The target was the photolyase/cryptochrome alpha/beta domain of Cryptochrome DASH from Xenopus laevis.

Target sequence: RVIICLLRNDLRLHDNEVLHWAHRNADQIVPLYCFDPRHYVGTHYFNFPKTGPHRLKFLLESVRDLRITLKKKGSNLLLRRGKPEEVIEDLVKQLGNVSAVTLHEEATKEETDVESAVKQACTRLGIKYQTFWGSTL

Starting nanobody (VHH) sequence: EVQLVESGGGVVQPGGSLRLSCAASGSIDSILNMYWYRQAAGIERELIATISRGGSAGYVDSVKGRFTISRDNSENTMYLQMNSLRAEDTGLYYCAALIFVSRILLFYWGQGTLVTVSS

Modelled complex:
């Protein structure tokens, strides 16, 4: 069985509940980070992404640091460019044995829209949508 | 250590043919989709062909009908048969694949093989 772990703003969590649950409940895992092109669309698409160059650099450094940390723990991180729901659907079709997609829930409208799109894809594909609530509460 | 190694690049005249190979080696659990990309000078690397584990192939319009992707799962090897080559096909050709290694899915790149189409 395979579980896809969609990582987003939880890149810096030292003890990630999503990864822990996935490791306990699957034979193989896909720790996945998506660079969503919708966050880089606009007047600054080519030179200055929507989030600004300092925020993008900080994000890229954070993703690199997470990958290094995961490697030290005997894991790794799959990086893909695309909408999370589309990347996940493609991976599910390639894998053929995905039992769940797991992620942390987030409060912003943009991330709630991503969660809805991923949940709809999981429903279409007949796979479990497993979430964990963040520590903001 | 998992490696993808391309071979078969070279210099060829317009209208000619080349066959590229990409061999995967190392401690591999399984290989999912495999891909051919190319990069011409001054241009972003572009996907040109893909093949699923089951042999289902896809192509971009610029190569459809001229290029054929195939794979041999028993040898962990992928091929690109390139026919009717044109000057605009000149570039560095990269193999790529989604591979499970030690239970983790990763995306791997080869180092590239150069194809030059010139008279």
């Amino acid at each position: 069985r395979v579980i896809i772990c969609l990582l987003r703003n939880d890149l810096r969590l030292h003890d990630n509940e999503v990864l822990h649950w996935a490791h306990r409940n699957a034979d193989q895992i896909v720790p996945l980070y998506c660079f969503d092109p919708r966050h880089y669309v606009g007047t600054h698409y080519f030179n200055f992404p929507k989030t600004g160059p300092h925020r993008l650099k900080f994000l890229l450094e954070s993703v690199r640091d997470l990958r290094i940390t995961l490697k030290k723990k005997g894991s790794n991180l799959l990086l893909r460019r695309g909408k999370p729901e589309e990347v996940i659907e493609d991976l599910v079709k390639q894998l053929g044995n995905v039992s769940a997609v797991t992620l942390h829930e987030e409060a912003t409208k943009e991330e709630t829209d991503v969660e809805s799109a991923v949940k709809q894809a999981c429903t279409r594909l007949g796979i479990k949508y497993q979430t964990f609530w963040g520590s903001t509460l | 250590e998992v490696q993808l190694v391309e071979s078969g690049g070279g210099v060829v005249q317009p209208g000619g043919s080349l066959r590229l190979s990409c061999a995967a080696s190392g401690s591999i659990d399984s290989i999912l989709n495999m891909y051919w990309y190319r990069q011409a000078a001054g241009i972003e690397r572009e996907l040109i062909a893909t093949i699923s584990r089951g042999g289902s192939a896809g192509y971009v319009d610029s190569v459809k009908g001229r290029f054929t992707i195939s794979r041999d799962n028993s040898e962990n090897t992928m091929y690109l048969q390139m026919n009717s080559l044109r000057a605009e096909d000149t570039g560095l050709y990269y193999c790529a694949a989604l591979i499970f290694v030690s239970r983790i899915l990763l995306f791997y790149w080869g180092q590239g093989t150069l194809v030059t189409v010139s008279s």

All structures and binding outcomes here are a model's predictions, computed rather than measured.

## Step 1: F100T

The starting nanobody, numbered sequentially along its chain, was the first template. F100T replaced its CDR3 residue Phe100, which rested against the target's Val2, Gln28 and Leu95. With this mutation, the binder was predicted to bind much less tightly. No reliable pose emerged; threonine was probably too small and polar to cover this largely hydrophobic patch.

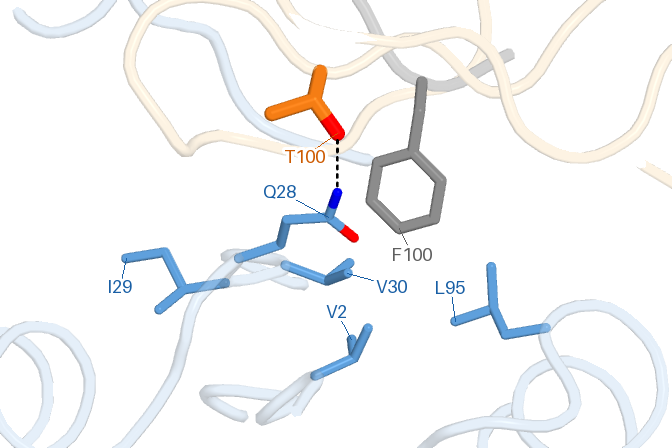
F100T near target Val2, Gln28, Val30 and Leu95, with the old side chain gray, the new one orange and target residues blue. Dashes in these pictures mark polar contacts in a single prediction; the discussion ignores those that don't recur across predictions.

## Step 2: I104N

I104N put an amide in place of CDR3's Ile104, which touched target Ile29, Pro31 and Asn76. Modelled binding suffered badly, and the binder could not be placed with confidence. Asparagine is close to isoleucine in size, so the loss of hydrophobic character was the likely cause.

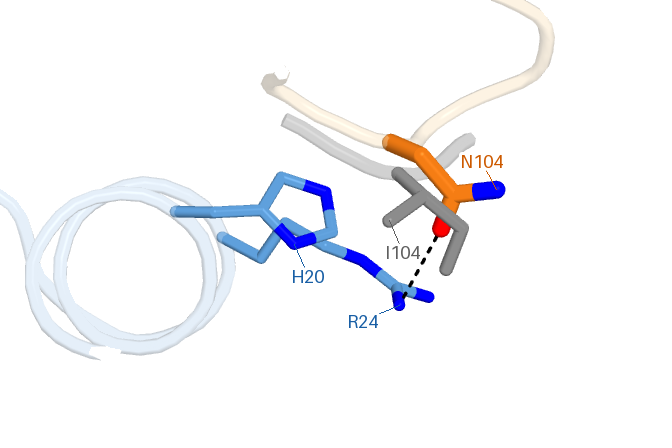
I104N with target His20 and Arg24, the old binder overlaid on the new pose.

## Step 3: R53D

R53D reversed the charge of Arg53, a CDR2 residue with no consistent target contact. In the calculation, it appeared to compromise binding severely. The resulting pose was uncertain, and the template's contacts did not explain the loss.

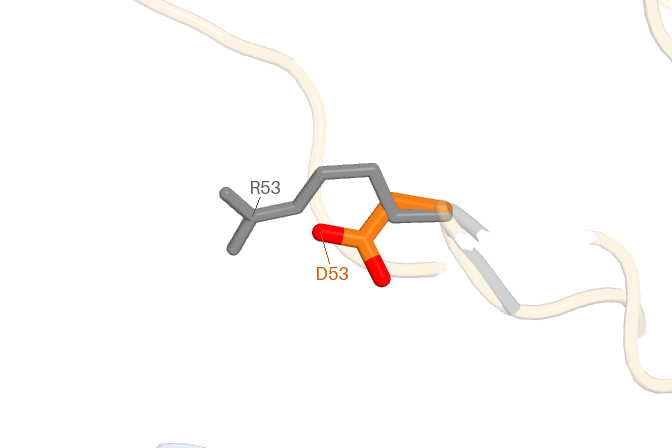
R53D, with the old binder overlaid on the new pose and no target residue near enough to draw.

## Step 4: R103L

R103L changed CDR3's Arg103, which hydrogen-bonded to the backbone of target Ala26 and Asp27, lay against Asp27 and Gln28, and paired backbone to backbone with Ile29. Our model estimated that the mutation greatly diminished binding, and it gave no dependable pose. Leucine's side chain cannot donate hydrogen bonds, which may have loosened the hold on this target loop.

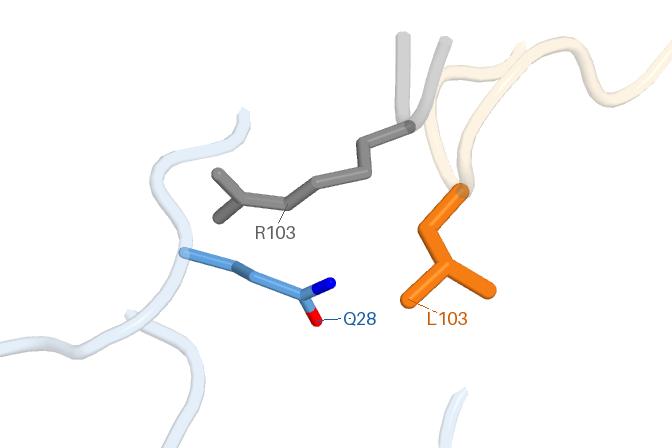
R103L with target Gln28, the old binder superposed on the new pose.

## Step 5: I104F

I104F placed an aromatic ring where the binder's Ile104 met target Ile29, Pro31 and Asn76. With phenylalanine, the binder was expected to bind less tightly. Its placement was unreliable, but the penalty was milder than with asparagine, suggesting that hydrophobicity helped while the ring's shape fitted poorly.

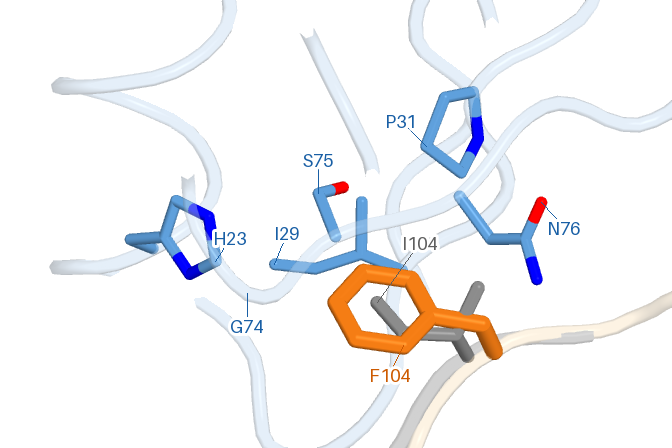
I104F among target Ile29, Pro31, Ser75 and Asn76.

## Step 6: R53H

R53H swapped the binder's Arg53, which had no lasting partner on the target, for a shorter, mostly neutral residue. Predicted binding suffered heavily, with no trustworthy pose. Both substitutions here removed a positive charge, so electrostatics or loop conformation might have mattered, though no contact showed how.

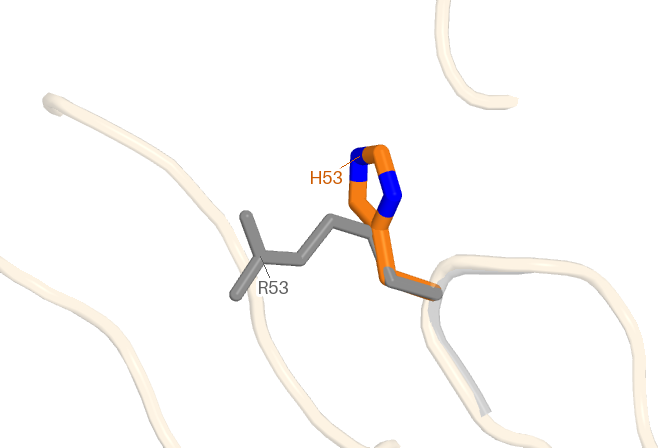
R53H, with the old binder superposed on the new pose and no target residue within drawing range.

## Step 7: I104V

I104V trimmed one carbon from the binder side chain lying against target Ile29, Pro31 and Asn76. According to the prediction, this compromised binding. The model settled on no clear pose. Valine is also hydrophobic and branched, so the site seemed to need isoleucine's extra reach.

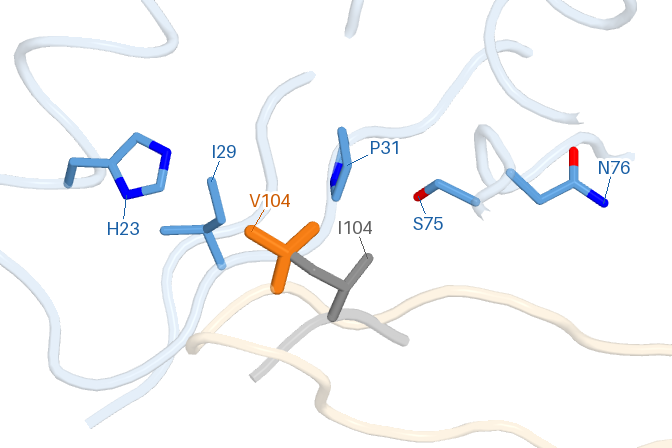
I104V beside target Ile29, Pro31, Ser75 and Asn76.

## Step 8: F100S

F100S removed the binder ring that covered target Val2, Gln28 and Leu95. Our model estimated that it sharply diminished binding, and left the pose in doubt. As with threonine, a small polar group probably could not replace a broad nonpolar surface. The starting sequence remained the template.

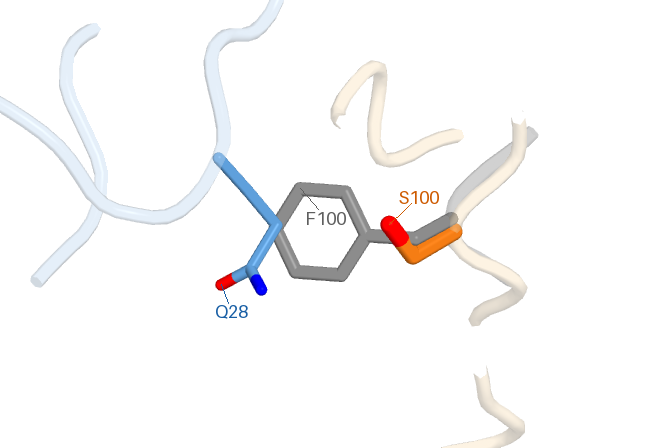
F100S with target Gln28, the old binder laid over the new pose.

## Step 9: L32Y and F107D

L32Y changed CDR1's Leu32, which touched target Leu95, and F107D changed CDR3's Phe107, which leaned on target Arg80. With both mutations, the binder was predicted to bind much more tightly, and it became the template.

Tyr32 still met Leu95, while Asp107 formed a salt bridge with Arg80. The binder's Asn33 gained a hydrogen bond to target Gln94, and its Leu105 traded target Leu78 for Leu95. Binder Phe100 and Ile104 lost touch with target Leu95 and Pro31, respectively. The new charge pair was a plausible source of the gain, but neither mutation was tested alone.

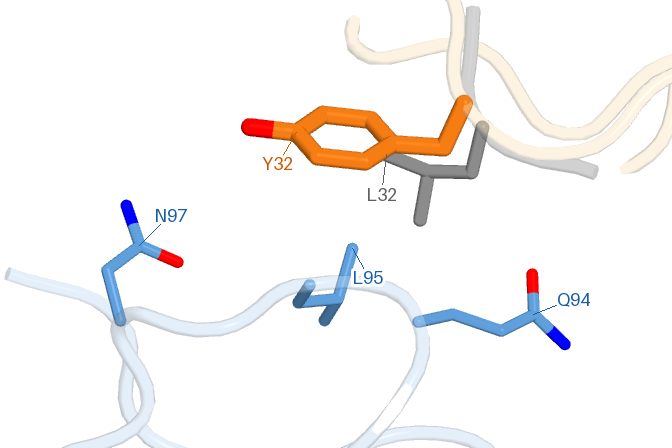
L32Y near target Gln94, Leu95 and Asn97.

## Step 10: L105M

L105M altered CDR3's Leu105, which shared a backbone hydrogen bond with target Ile29 and nestled against Val30 and Leu95. Computed binding suffered, so the template stood.

Met105 kept those contacts and added target Leu78. Elsewhere, binder Glu44, Phe100 and Arg103 reached target Tyr45, Leu95 and the His23 backbone, respectively, but Arg103 left target Gln28 and binder Ile104 left Ile29 and Ser75. The longer, more flexible methionine may have unsettled its neighbours, although the contacts gave a mixed picture.

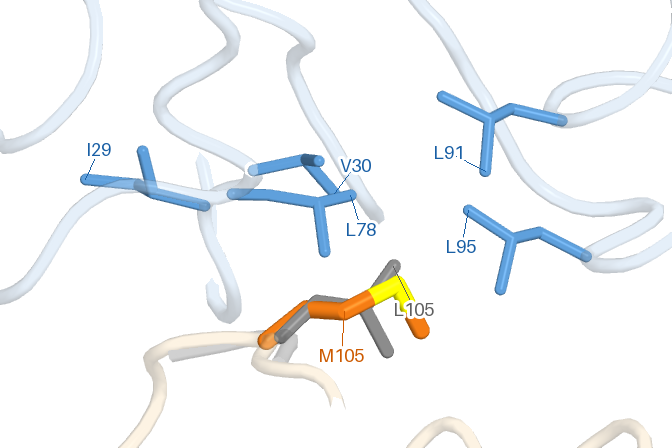
L105M among target Ile29, Val30, Leu78 and Leu95.

## Step 11: L105Y

L105Y set a phenol ring where the binder's Leu105 met target Val30 and Leu95, beside its backbone bond to Ile29. In the model, it appeared to compromise binding severely, and it was dropped. No pose was convincing. Tyrosine was probably too bulky and polar for a spot where even methionine fell short of leucine.

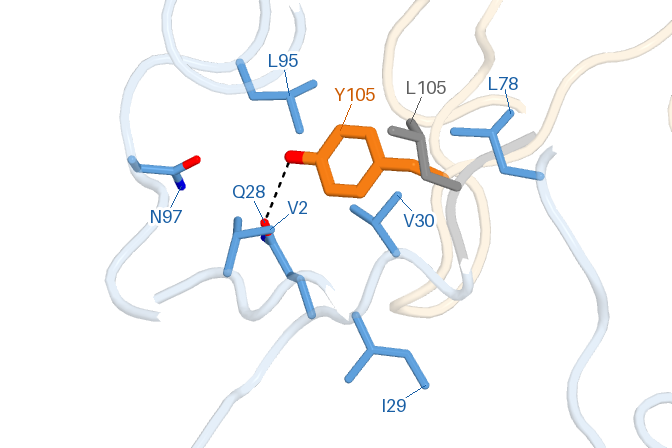
L105Y with target Val2, Ile29, Val30, Leu78 and Leu95.

## Step 12: Y32I

Y32I exchanged CDR1's Tyr32, in contact with target Leu95, for a branched aliphatic residue. Our model estimated that this boosted binding, and the variant became the template.

Ile32 touched both Gln94 and Leu95 on the target helix. Binder Phe100 regained target Leu95, and binder Ile104 regained Pro31. The more compact side chain may have fitted the helix better and let CDR3 settle closer.

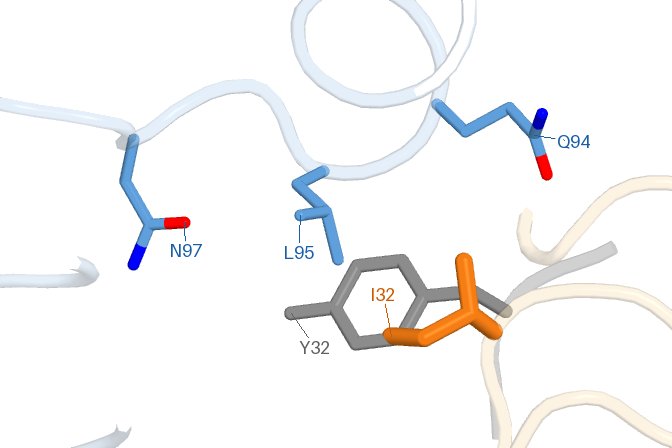
Y32I next to target Gln94, Leu95 and Asn97.

## Step 13: I104G

I104G removed the side chain of the binder's Ile104, which by then touched target Ile29, Pro31, Ser75 and Asn76. With glycine, the binder was predicted to bind far less tightly, so isoleucine stayed.

Gly104 only grazed Ile29. Binder Asp29 gained a hydrogen bond to target Gln28, and binder Arg103 traded Gln28 for Gly74 and the Lys71 backbone. The binder also lost Asn33's hydrogen bond to target Gln94 and Leu98's contact with Leu78. Lost packing and a looser backbone probably shifted the wider interface.

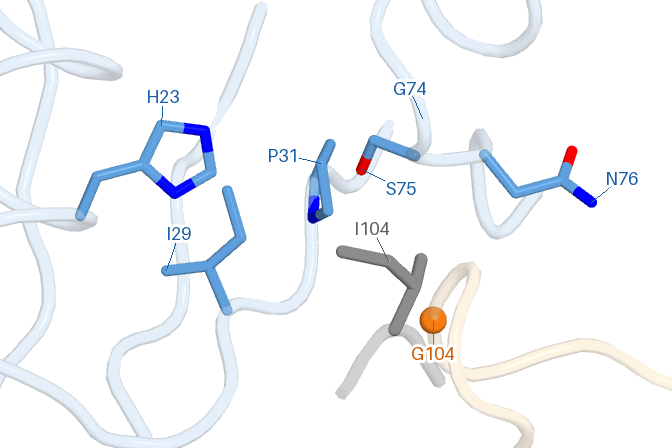
I104G among target Ile29, Pro31, Ser75 and Asn76.

## Step 14: L106G

L106G removed the side chain of CDR3's Leu106, which rested on target Asn76. Predicted binding improved, and the mutation was carried into the template.

Gly106 only brushed target Asn76 and Leu78, but the binder's Tyr108 now hydrogen-bonded to Asn76. Leucine may have been a poor match for that amide, and glycine perhaps gave tyrosine the room or flexibility to reach it.

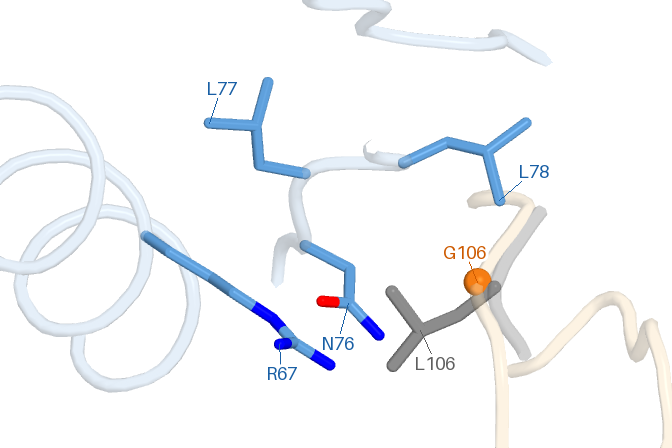
L106G near target Arg67, Asn76, Leu77 and Leu78.

## Step 15: D29L and D107E

D29L changed CDR1's Asp29, in marginal contact with target Gln28, and D107E lengthened the binder acid paired with target Arg80. As computed, the two together compromised binding, and neither was kept.

Leu29 stayed at the fringe of Gln28, and Glu107 preserved the salt bridge. Binder Arg103 gained a hydrogen bond and packing with target His23, while binder Phe100 and Leu105 lost target Val30 and Leu95, respectively. The longer acid might have displaced CDR3, or an exposed leucine might have been unfavourable; the two effects could not be separated.

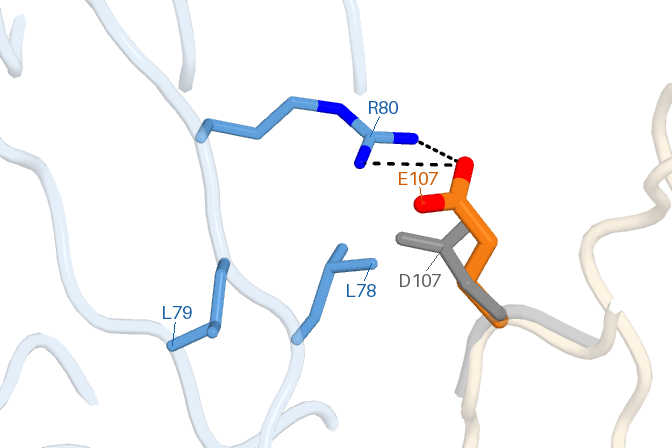
D107E beside target Leu78, Leu79 and Arg80.

## Step 16: N33A

N33A shortened CDR1's Asn33, which lay against target Gln94 and hydrogen-bonded to it. Our model estimated that binding was essentially unchanged, and the template was retained. Ala33 scarcely reached Gln94, suggesting that the hydrogen bond had added little, perhaps because water could satisfy both amides equally well.

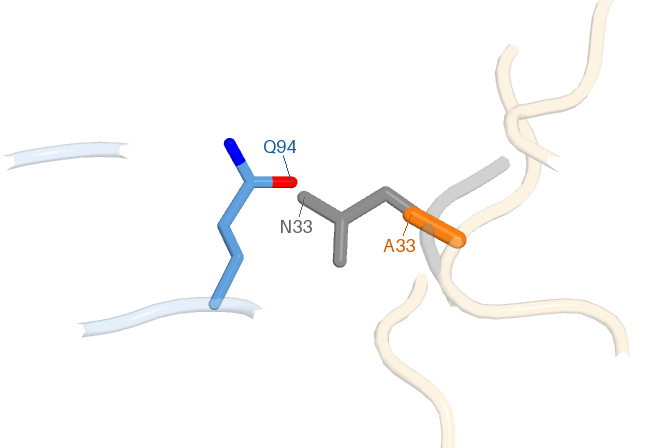
N33A next to target Gln94.

## The best design and what the target favors

The best-ranked variant came from step 14. It differed from the start by L32I, L106G and F107D, had a confidently modelled interface, and was predicted to bind far better.

Final sequence: EVQLVESGGGVVQPGGSLRLSCAASGSIDSIINMYWYRQAAGIERELIATISRGGSAGYVDSVKGRFTISRDNSENTMYLQMNSLRAEDTGLYYCAALIFVSRILGDYWGQGTLVTVSS

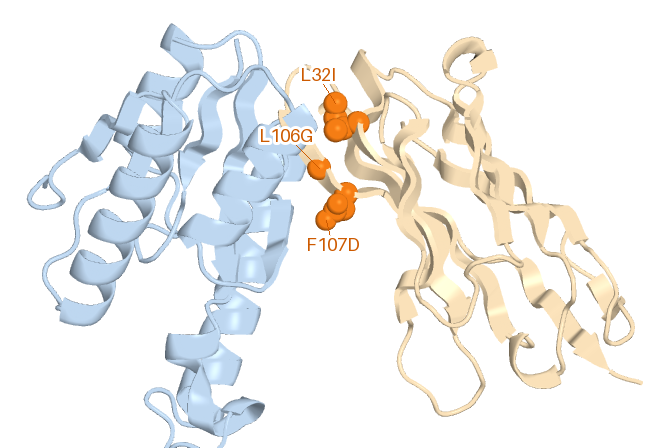
The whole final complex, with the target pale blue, the binder pale orange and the side chains that differ from the start as orange spheres.

The predictions favored a CDR3 that paired its backbone with target Ile29 through binder positions 103 and 105 and covered the adjoining hydrophobic surface. They preferred a large nonpolar ring at 100 over target Val2, Val30 and Leu95, arginine at 103 beside Gln28, isoleucine at 104 against Pro31, and leucine at 105 on Val30 and Leu95.

Around that core, they favored isoleucine over tyrosine at binder position 32, against the target helix, and glycine at 106, with Tyr108 reaching target Asn76. Aspartate at 107, facing target Arg80, belonged to the best designs, although its own contribution was never isolated. Binder position 33 tolerated alanine.

The changes to avoid, by these predictions, were small polar residues at 100, leucine at 103, smaller, polar or aromatic residues at 104, methionine or tyrosine at 105, and D29L combined with D107E. They also favored keeping the binder's Arg53, even though it had no stable contact with the target.